Edits to an antibody Fv against a Microgenomates plasmid stabilization protein

Target, a plasmid stabilization protein from the Microgenomates group (possibly one domain of it): MNLELSEKARKCLKKLPRPIQKKAYKSFQLLLNNPRHPSLRSRKMSGTGFYEARIDYHNRFAFSIEGDTVLVLTLGMHDEGLGKK

Starting Fv: VH: QVQLLESGGKLVKPGGSLRLSCAASGFTFSRYAMIWIRQAPGKGLEWISYISGSGGRKIYADSLMGRFTISRDNAKNSLYLQMNSLRTEDTAVYYCARLFVNNDDADNGIDGLAHWGQGTLVTVSS VL: DIVMTQSPLSLPVTPGEPASISCRSSQSLVSDGTMDILEWYLQKPGQSPQLLIYLADIRFSGVPDRFSGSGSGTDFTLKISRVEAEDAGVYYCMQNLQYPRTFGGGTKVEIK

Folding the sequences together gives this model.
Amino acid sequence: MNLELSEKARKCLKKLPRPIQKKAYKSFQLLLNNPRHPSLRSRKMSGTGFYEARIDYHNRFAFSIEGDTVLVLTLGMHDEGLGKK
Amino acid sequence: QVQLLESGGKLVKPGGSLRLSCAASGFTFSRYAMIWIRQAPGKGLEWISYISGSGGRKIYADSLMGRFTISRDNAKNSLYLQMNSLRTEDTAVYYCARLFVNNDDADNGIDGLAHWGQGTLVTVSS
Amino acid sequence: DIVMTQSPLSLPVTPGEPASISCRSSQSLVSDGTMDILEWYLQKPGQSPQLLIYLADIRFSGVPDRFSGSGSGTDFTLKISRVEAEDAGVYYCMQNLQYPRTFGGGTKVEIK
């Protein structure tokens, strides 16, 4: 599977502290290998048809799967409403 | 599936010029930075050049001494390496490669070279 | 330029046994204290290189878990817990911290 970052996701990732950027890439690798990996805690987001997965305790990312590509839509703090319009 | 295919490698005399091509498919070419890497026969790998997805940023190894130019045509899904003033030490297999993610910021350093072409051989000899 | 030095140059290994490859850089590869900008590649005979490890210890997609990366700063190690015949080839480390990006000289792993 391929991984793509949206423009928003690239900007968000760049602003994260470097240690959190590394954790994000680790989560992306887990997702590409096994979308059901327990540490991801993947779940469907209400009202959007997108999914959310964990980077760490405080950080999550939203994604969709389009054919052979995982598209990361945004990243951010747990309480910042990732899938919010 | 991602595919990269280099072409244009051949025997060239010292001082000559040659343009290599890399045809890309299976991904949105314009969203990905591209890189050229070479390997002299029986030797290790040498990073030589980078170009951003838009083509707006280009970076070269200093060892090239300004003799090579990287470019791309996003409408044709093609990457190029124009090589001028060729020397015998430029004899190598030339690979094109794509970063793991569509990250145009080459200075970020987080990305690996996930996809490589099969290489094209350039021989510079009298 | 950051000089990358690998050892050993050649490593004959019996199938099923572990292998360990060292990579040292002429300056620290650390970015922000916990992120070492170091990659490992394998070039199998007659093939293009393939990415194994990035950020010193993250396995790329589809890479078997017998491969692991470790180390920090200037001193890095690639380990193969049990070598298989398909693991034969030349292993390269690469620093991705600064331009020009530079590779180590390679370690040839041979199956006895």
């Amino acid at each position: 599977m391929n991984l793509e970052l949206s423009e928003k996701a690239r900007k968000c990732l760049k602003k994260l502290p470097r240690p959190i950027q590394k954790k994000a890439y680790k989560s992306f690798q887990l997702l590409l290998n096994n979308p059901r990996h327990p540490s991801l805690r993947s779940r469907k987001m209400s009202g959007t048809g997108f999914y959310e997965a964990r980077i760490d305790y405080h950080n999550r990312f939203a994604f969709s799967i389009e054919g052979d590509t995982v598209l990361v839509l945004t990243l951010g703090m747990h309480d910042e409403g990732l899938g919010k319009k | 599936q991602v595919q990269l295919l280099e072409s244009g490698g051949k025997l060239v005399k010292p001082g000559g010029s040659l343009r290599l091509s890399c045809a890309a498919s299976g991904f949105t070419f314009s969203r990905y930075a591209m890189i050229w890497i070479r390997q002299a026969p029986g030797k290790g790998l040498e990073w030589i050049s980078y170009i951003s997805g838009s083509g707006g940023r280009k970076i070269y190894a200093d060892s090239l001494m300004g003799r090579f130019t990287i470019s791309r045509d996003n409408a044709k899904n093609s990457l190029y390496l124009q090589m001028n003033s060729l020397r015998t030490e430029d004899t190598a297999v030339y690979y094109c490669a794509r970063l793991f993610v569509n990250n145009d910021d080459a200075d970020n350093g987080i990305d690996g070279l996930a996809h490589w072409g099969q290489g094209t051989l350039v021989t510079v000899s009298s | 330029d950051i000089v990358m030095t690998q050892s050993p140059l050649s490593l004959p290994v019996t199938p099923g046994e572990p292998a360990s490859i060292s990579c040292r850089s002429s300056q620290s590869l650390v970015s922000d204290g916990t992120m070492d900008i170091l990659e490992w590649y394998l070039q199998k005979p007659g093939q293009s290189p393939q990415l194994l490890i990035y950020l010193a210890d993250i396995r790329f997609s589809g890479v078997p878990d017998r491969f692991s990366g470790s180390g920090s700063g200037t001193d890095f190690t690639l380990k193969i817990s049990r070598v298989e015949a398909e693991d034969a080839g030349v292993y390269y480390c690469m620093q991705n911290l600064q331009y020009p990006r530079t590779f180590g000289g390679g370690t040839k792993v041979e199956i006895k």

The site combined the target's N-terminal strand with an adjoining helical surface. In the starting design, heavy-chain CDR-H1 and CDR-H3 met target strand residues L3, E4 and L5, and CDR-H3 continued across R10, K14, R18, Q21, Y25, Q29 and L32. The light chain lay along the helical surface from target R18 to N33. Residues are numbered sequentially along each chain, not by an antibody convention. All structures and binding effects described here were computed, and none was measured. Each design was made from, and compared with, the current lead, initially the starting Fv.

Design 1. Light-chain L55N and S61K together greatly reduced predicted binding. Light-chain L55 had rested against target K22 and hydrogen-bonded to it through its backbone, while light-chain S61 had hydrogen-bonded to target Q29. No reliable pose emerged for the variant, so its contacts could not explain the loss or assign it to either edit. The starting Fv remained the current lead.

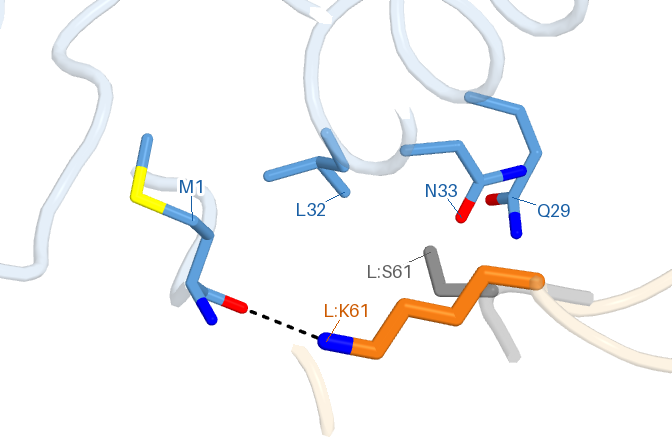
Light-chain S61K with target M1, Q29, L32 and N33; close-ups show the old side chain in gray, the new one in orange and target residues in blue. These views use one predicted model apiece and draw its polar contacts as dashes; some don't hold up in repeat predictions, and the text doesn't count them.

Design 2. Heavy-chain N108Q improved predicted binding. In CDR-H3, the asparagine had hydrogen-bonded to target R18 through both side chain and backbone; glutamine kept only the side-chain bond. Heavy-chain D105 gained a salt bridge to target R10 and heavy-chain D111 settled against target Y25, although heavy-chain R31 lost its salt bridge to target E4. The longer amide may have let the loop sit more favorably while still reaching the arginine. This design became the current lead.

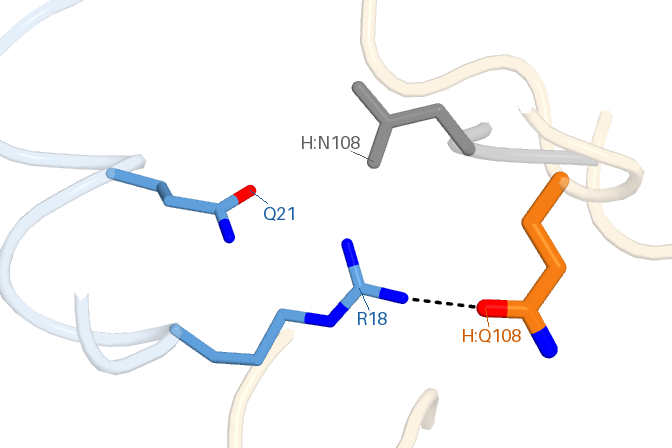
Heavy-chain N108Q with target R18 and Q21.

Design 3. With heavy-chain V101T, predicted binding was improved. The valine had lain against target L5 and Y25. Threonine contacted target L3 and Y25 and added a hydrogen bond to the tyrosine, as did heavy-chain N103. Heavy-chain R31 and Y32 formed polar contacts with target E4, while heavy-chain D105 lost its salt bridges to target R10 and K14. Threonine keeps valine's branched shape but carries a hydroxyl, which probably suited a spot bordered by both leucines and a tyrosine. The edit was carried forward.

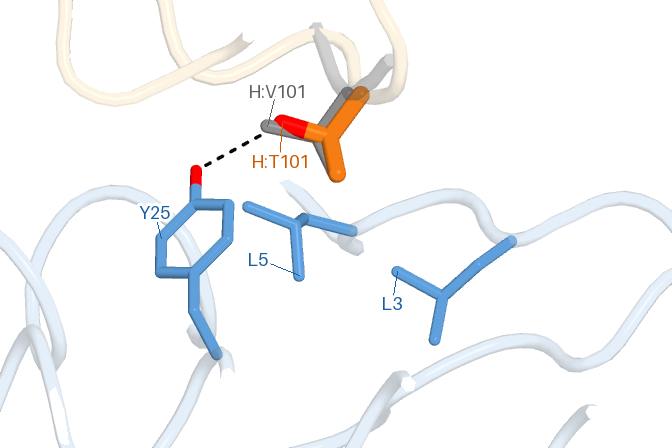
Heavy-chain V101T with target L3, L5 and Y25.

Design 4. Heavy-chain R31V and light-chain S31K together improved predicted binding. The valine stayed against target E4 but gave up arginine's salt bridge. Nearby, heavy-chain T28 gained a hydrogen bond to target E4, heavy-chain Y32 switched its bond from E4 to target N2, and heavy-chain V2 also reached N2. Light-chain S31 had only grazed target R18, whereas the lysine lay against it, bringing like charges close. Better seating along the strand may have outweighed these electrostatic costs, but neither edit was tested alone. Both entered the current lead.

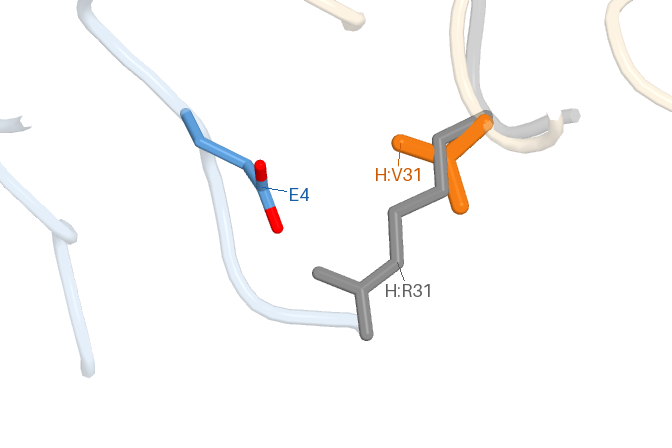
Heavy-chain R31V with target E4.

Design 5. Light-chain Y54L and S61L reduced predicted binding. The framework tyrosine had contacted target Y25 and Q29 and hydrogen-bonded to Q29; leucine retained only the Y25 contact. Light-chain L61 kept the backbone bond to target Q29 and added packing with L32 and N33, while heavy-chain V2 and Y32 lost target N2. Removing the tyrosine hydroxyl was a plausible cost, though the edits were not separated. Neither was kept.

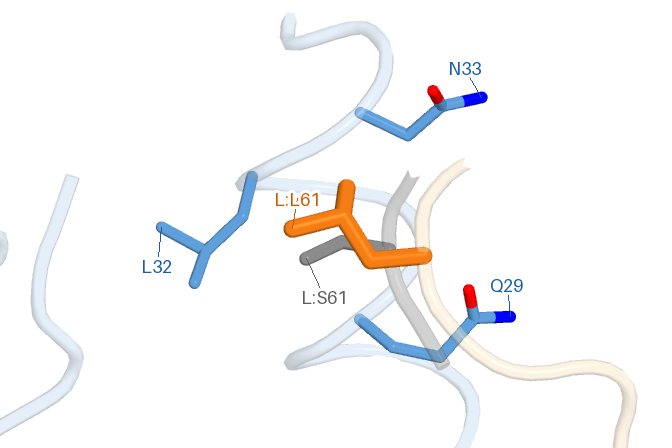
Light-chain S61L with target Q29, L32 and N33.

Design 6. Heavy-chain T101N with light-chain T34V left predicted binding sharply reduced. Asparagine preserved the hydrogen bond to target Y25 and the contact with L3, but no longer packed with L5 or Y25. The light-chain valine added target R18 to the threonine's contact with P19, and heavy-chain F100 lost target F28. This suggested that heavy-chain position 101 needed threonine's nonpolar surface as well as a hydrogen bond, although the light-chain edit may have contributed. The current lead stood.

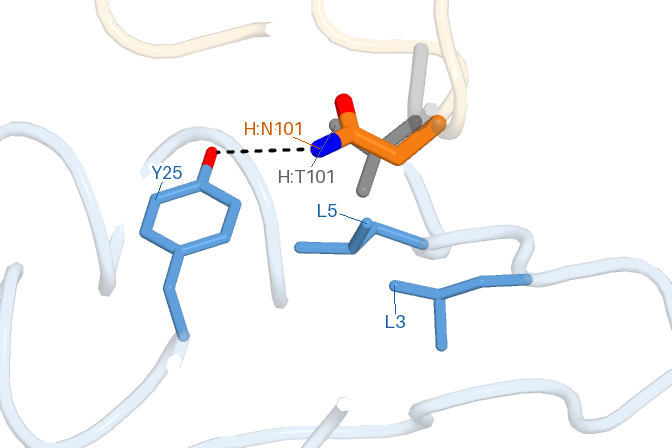
Heavy-chain T101N with target L3, L5 and Y25.

Design 7. Heavy-chain R98I greatly reduced predicted binding. The arginine, at the base of CDR-H3, had hydrogen-bonded to target N2, which an isoleucine side chain cannot do. Arginine at this position also often supports the loop's shape in antibodies. Either role could have mattered, but the variant could not be placed on the target with confidence. The arginine was retained.

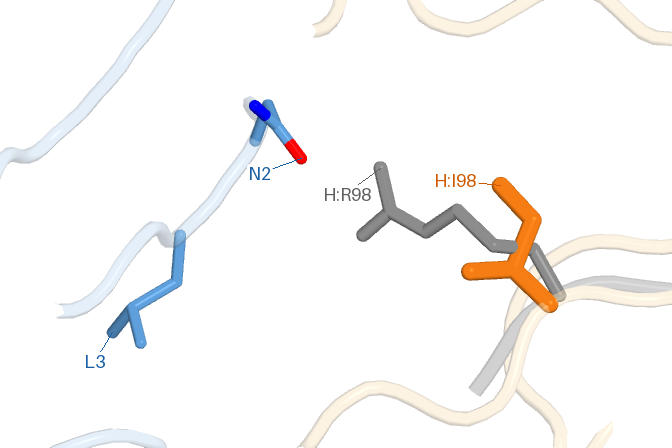
Heavy-chain R98I, laid onto the current lead's pose, with target N2 and L3.

Design 8. For heavy-chain D111F with light-chain F60L, predicted binding was strongly reduced. The aspartate had both touched and hydrogen-bonded to target Y25; phenylalanine kept the contact without the bond. Light-chain F60 had leaned on target Q29, which leucine scarcely reached. Heavy-chain Q1, V2 and T28 also lost contacts with target D68, N2 and E4, respectively. Both edits were dropped.

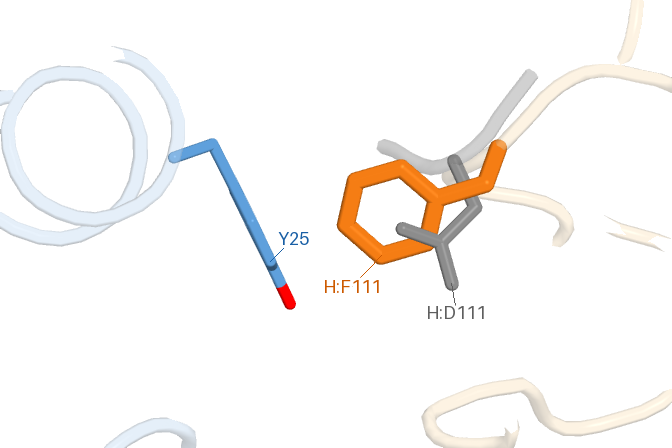
Heavy-chain D111F with target Y25.

Design 9. Light-chain F60L alone left predicted binding essentially unchanged. Contact with target Q29 again faded, and light-chain S61 picked up target N33. The ring therefore seemed dispensable, which pointed to heavy-chain D111F as the main liability in design 8. An aromatic neighbor for target Y25 was apparently a poor substitute for a small hydrogen-bond acceptor. The current lead was retained.

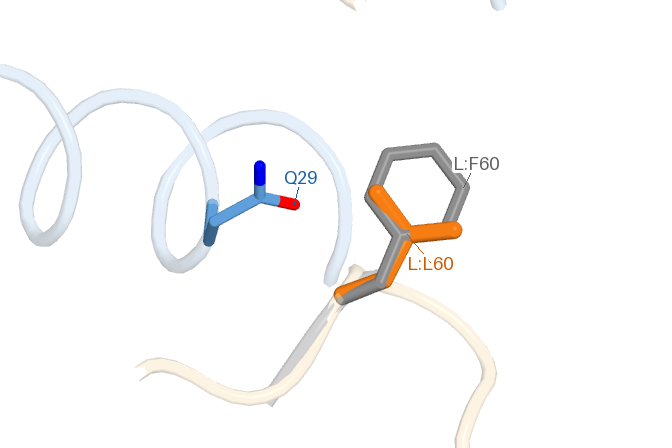
Light-chain F60L with target Q29.

Design 10. Light-chain I58M made no appreciable difference to predicted binding. In CDR-L2, isoleucine had spanned target K22, Y25, K26 and Q29, whereas methionine touched only the lysines. New hydrogen bonds, from the light-chain R59 backbone to target Q29 and from light-chain S61 to target N33, may have offset this and other lost contacts. The edit was not adopted.

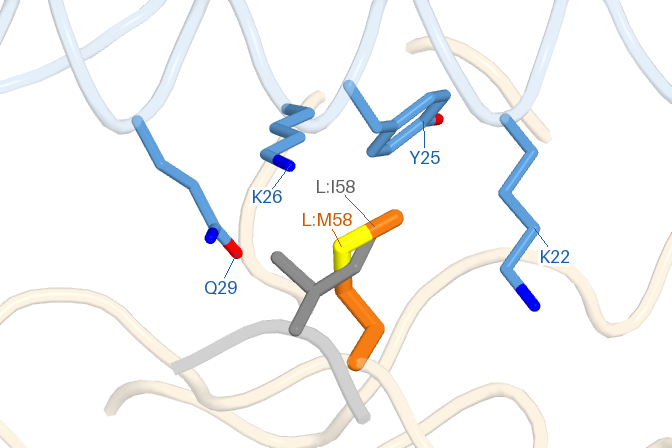
Light-chain I58M with target K22, Y25, K26 and Q29.

Design 11. Light-chain S61R reduced predicted binding. Arginine kept the backbone bond to target Q29, reached L32 and hydrogen-bonded to the backbone of M1, while light-chain M35 lost target K22. The added contacts did not explain the decline. A positive charge may have been unwelcome on this basic target, consistent with the lysine in design 1, although that edit was not isolated. Serine was kept.

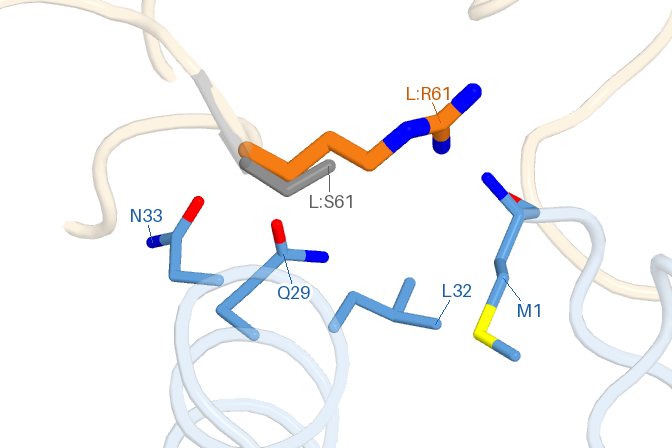
Light-chain S61R with target M1, Q29, L32 and N33.

Design 12. With heavy-chain I110Y and light-chain S61Y, predicted binding was about the same. Heavy-chain position 110 stayed against target Y25 and exchanged contact with Q21 for a hydrogen bond to R18. The light-chain tyrosine kept the backbone bond to target Q29, covered M1 and L32, and bonded to the M1 backbone. Heavy-chain D104 lost its salt bridge to target R10, and light-chain K31 left target R18. Both rings were accommodated, though gains and losses may have cancelled. Neither edit was carried forward.

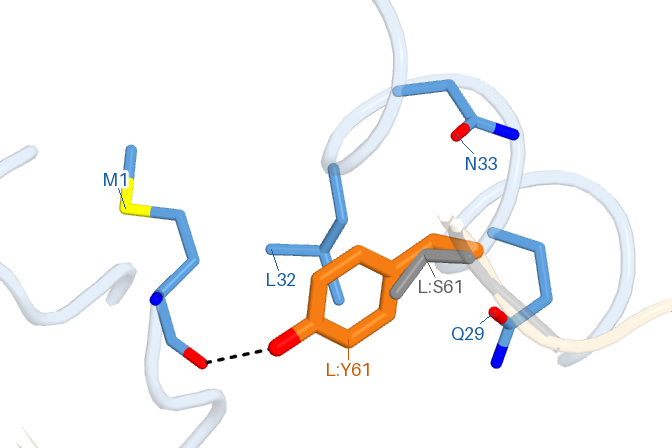
Light-chain S61Y with target M1, Q29, L32 and N33.

Design 13. Heavy-chain N102F severely reduced predicted binding. The asparagine had nestled against target E4 and L5, bonding to the L5 backbone through its side chain and to R10 through its own backbone. A bulky ring without hydrogen-bonding groups probably could not fill that role, although no dependable pose was available to show this. The edit was discarded.

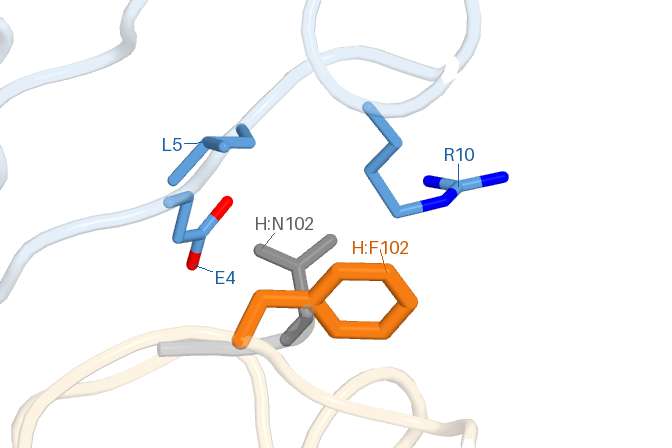
Heavy-chain N102F with target E4, L5 and R10.

Design 14. After heavy-chain F100Y, predicted binding was greatly reduced. Phenylalanine had occupied a largely hydrophobic patch formed by target L3, Y25, F28, Q29 and L32. Tyrosine gained a hydrogen bond to Q29 but lost L3 and F28, and heavy-chain V2 and Y32 lost target N2. The hydroxyl probably kept the ring from seating fully, at a cost the new bond did not repay. Phenylalanine was retained.

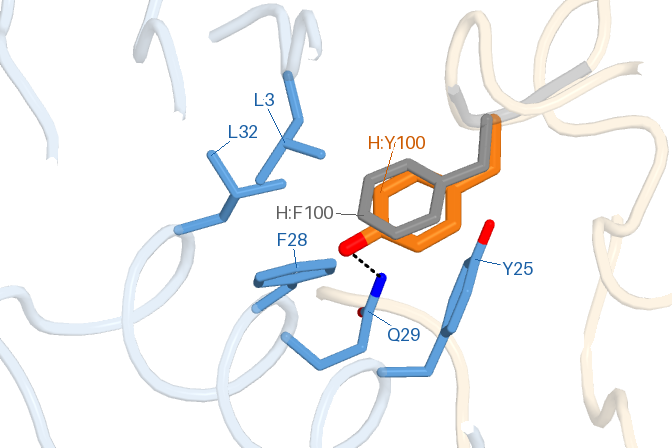
Heavy-chain F100Y with target L3, Y25, F28, Q29 and L32.

Design 15. Heavy-chain F100Y combined with N103G greatly reduced predicted binding. Glycine removed a side chain that had touched target L13 and hydrogen-bonded to Y25, and the variant's pose was too uncertain to interpret. Because F100Y was already damaging alone, the result showed only that glycine did not rescue it. The current lead stood.

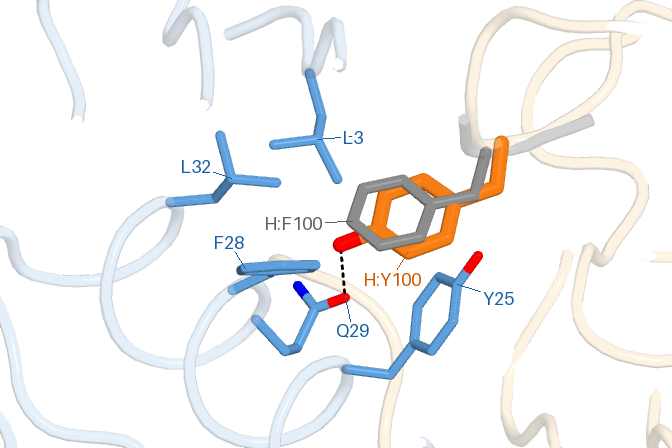
Heavy-chain F100Y, from the paired edit, with target L3, Y25, F28, Q29 and L32.

Design 16. Heavy-chain I110V and light-chain T34F led to much reduced predicted binding. The shorter valine kept target Y25 but lost Q21, while the phenylalanine contacted target R18 as well as P19. Heavy-chain V2 and Y32 again lost target N2. Loss of Q21 alone seemed insufficient, since design 12 had tolerated it. Both hydrophobic replacements of light-chain T34 had fared poorly, but each came with another edit, leaving the cause unresolved. Neither edit was kept.

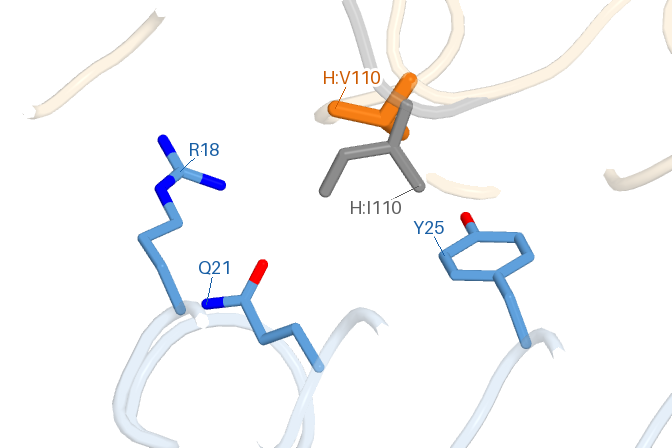
Heavy-chain I110V with target R18, Q21 and Y25.

Design 17. Heavy-chain T28F left predicted binding effectively unchanged. The CDR-H1 threonine had hydrogen-bonded to target E4, whereas phenylalanine only brushed it. That bond probably contributed little, perhaps because it lay at the edge of the interface. The edit was not adopted.

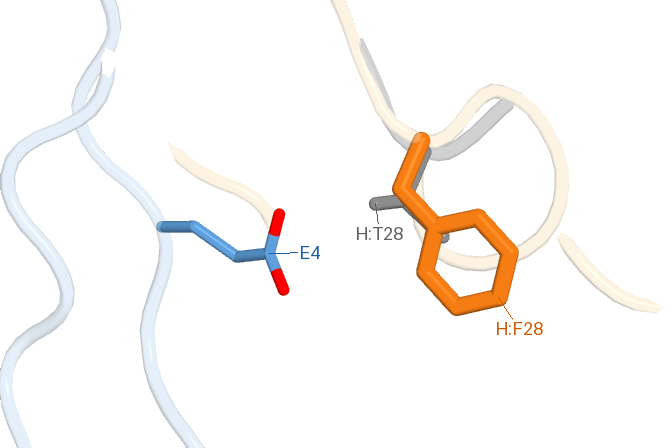
Heavy-chain T28F with target E4.

The best overall was design 4, carrying heavy-chain R31V, V101T and N108Q and light-chain S31K. Its predicted binding was greatly improved over the starting Fv, and its interface was modelled with confidence.

Final Fv: VH: QVQLLESGGKLVKPGGSLRLSCAASGFTFSVYAMIWIRQAPGKGLEWISYISGSGGRKIYADSLMGRFTISRDNAKNSLYLQMNSLRTEDTAVYYCARLFTNNDDADQGIDGLAHWGQGTLVTVSS VL: DIVMTQSPLSLPVTPGEPASISCRSSQSLVKDGTMDILEWYLQKPGQSPQLLIYLADIRFSGVPDRFSGSGSGTDFTLKISRVEAEDAGVYYCMQNLQYPRTFGGGTKVEIK

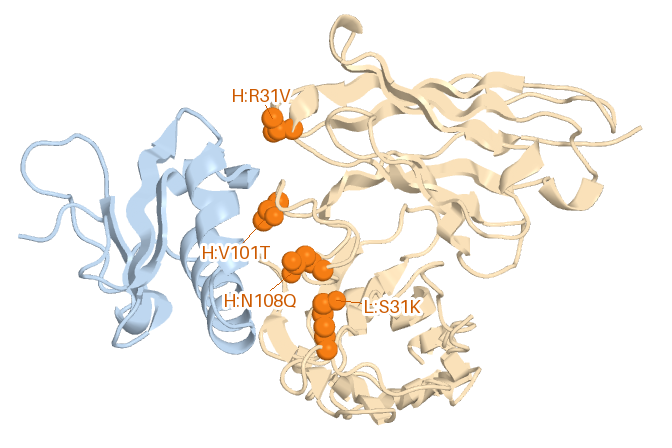
The final complex, with the target in pale blue, the binder in pale orange and side chains that differ from the start as orange spheres.

For this target, the predictions favored a CDR-H3 that combined nonpolar packing with compact polar side chains. Heavy-chain F100 filled the patch around target L3, F28 and L32, and heavy-chain T101 supplied both packing and a hydrogen bond at target Y25, which heavy-chain D111 also bonded. Heavy-chain N102 and R98 provided hydrogen bonds to the target strand at L5 and N2, and glutamine was preferred to asparagine at heavy-chain 108, facing target R18. Light-chain Y54 and L55 were best left against the target helix, though they were changed only in pairs with other edits.

Heavy-chain 28 and light-chain 58 and 60 tolerated the hydrophobic replacements tried, and a salt bridge from heavy-chain 31 to target E4 appeared unnecessary. The predictions argued against a hydroxyl on the heavy-chain 100 ring, hydrophobic replacements at heavy-chain 98, 102 and probably 111, and arginine at light-chain 61. Added contacts alone were a poor guide: the predictions favored small edits that kept the existing packing and polar partners around target Y25 and the N-terminal strand.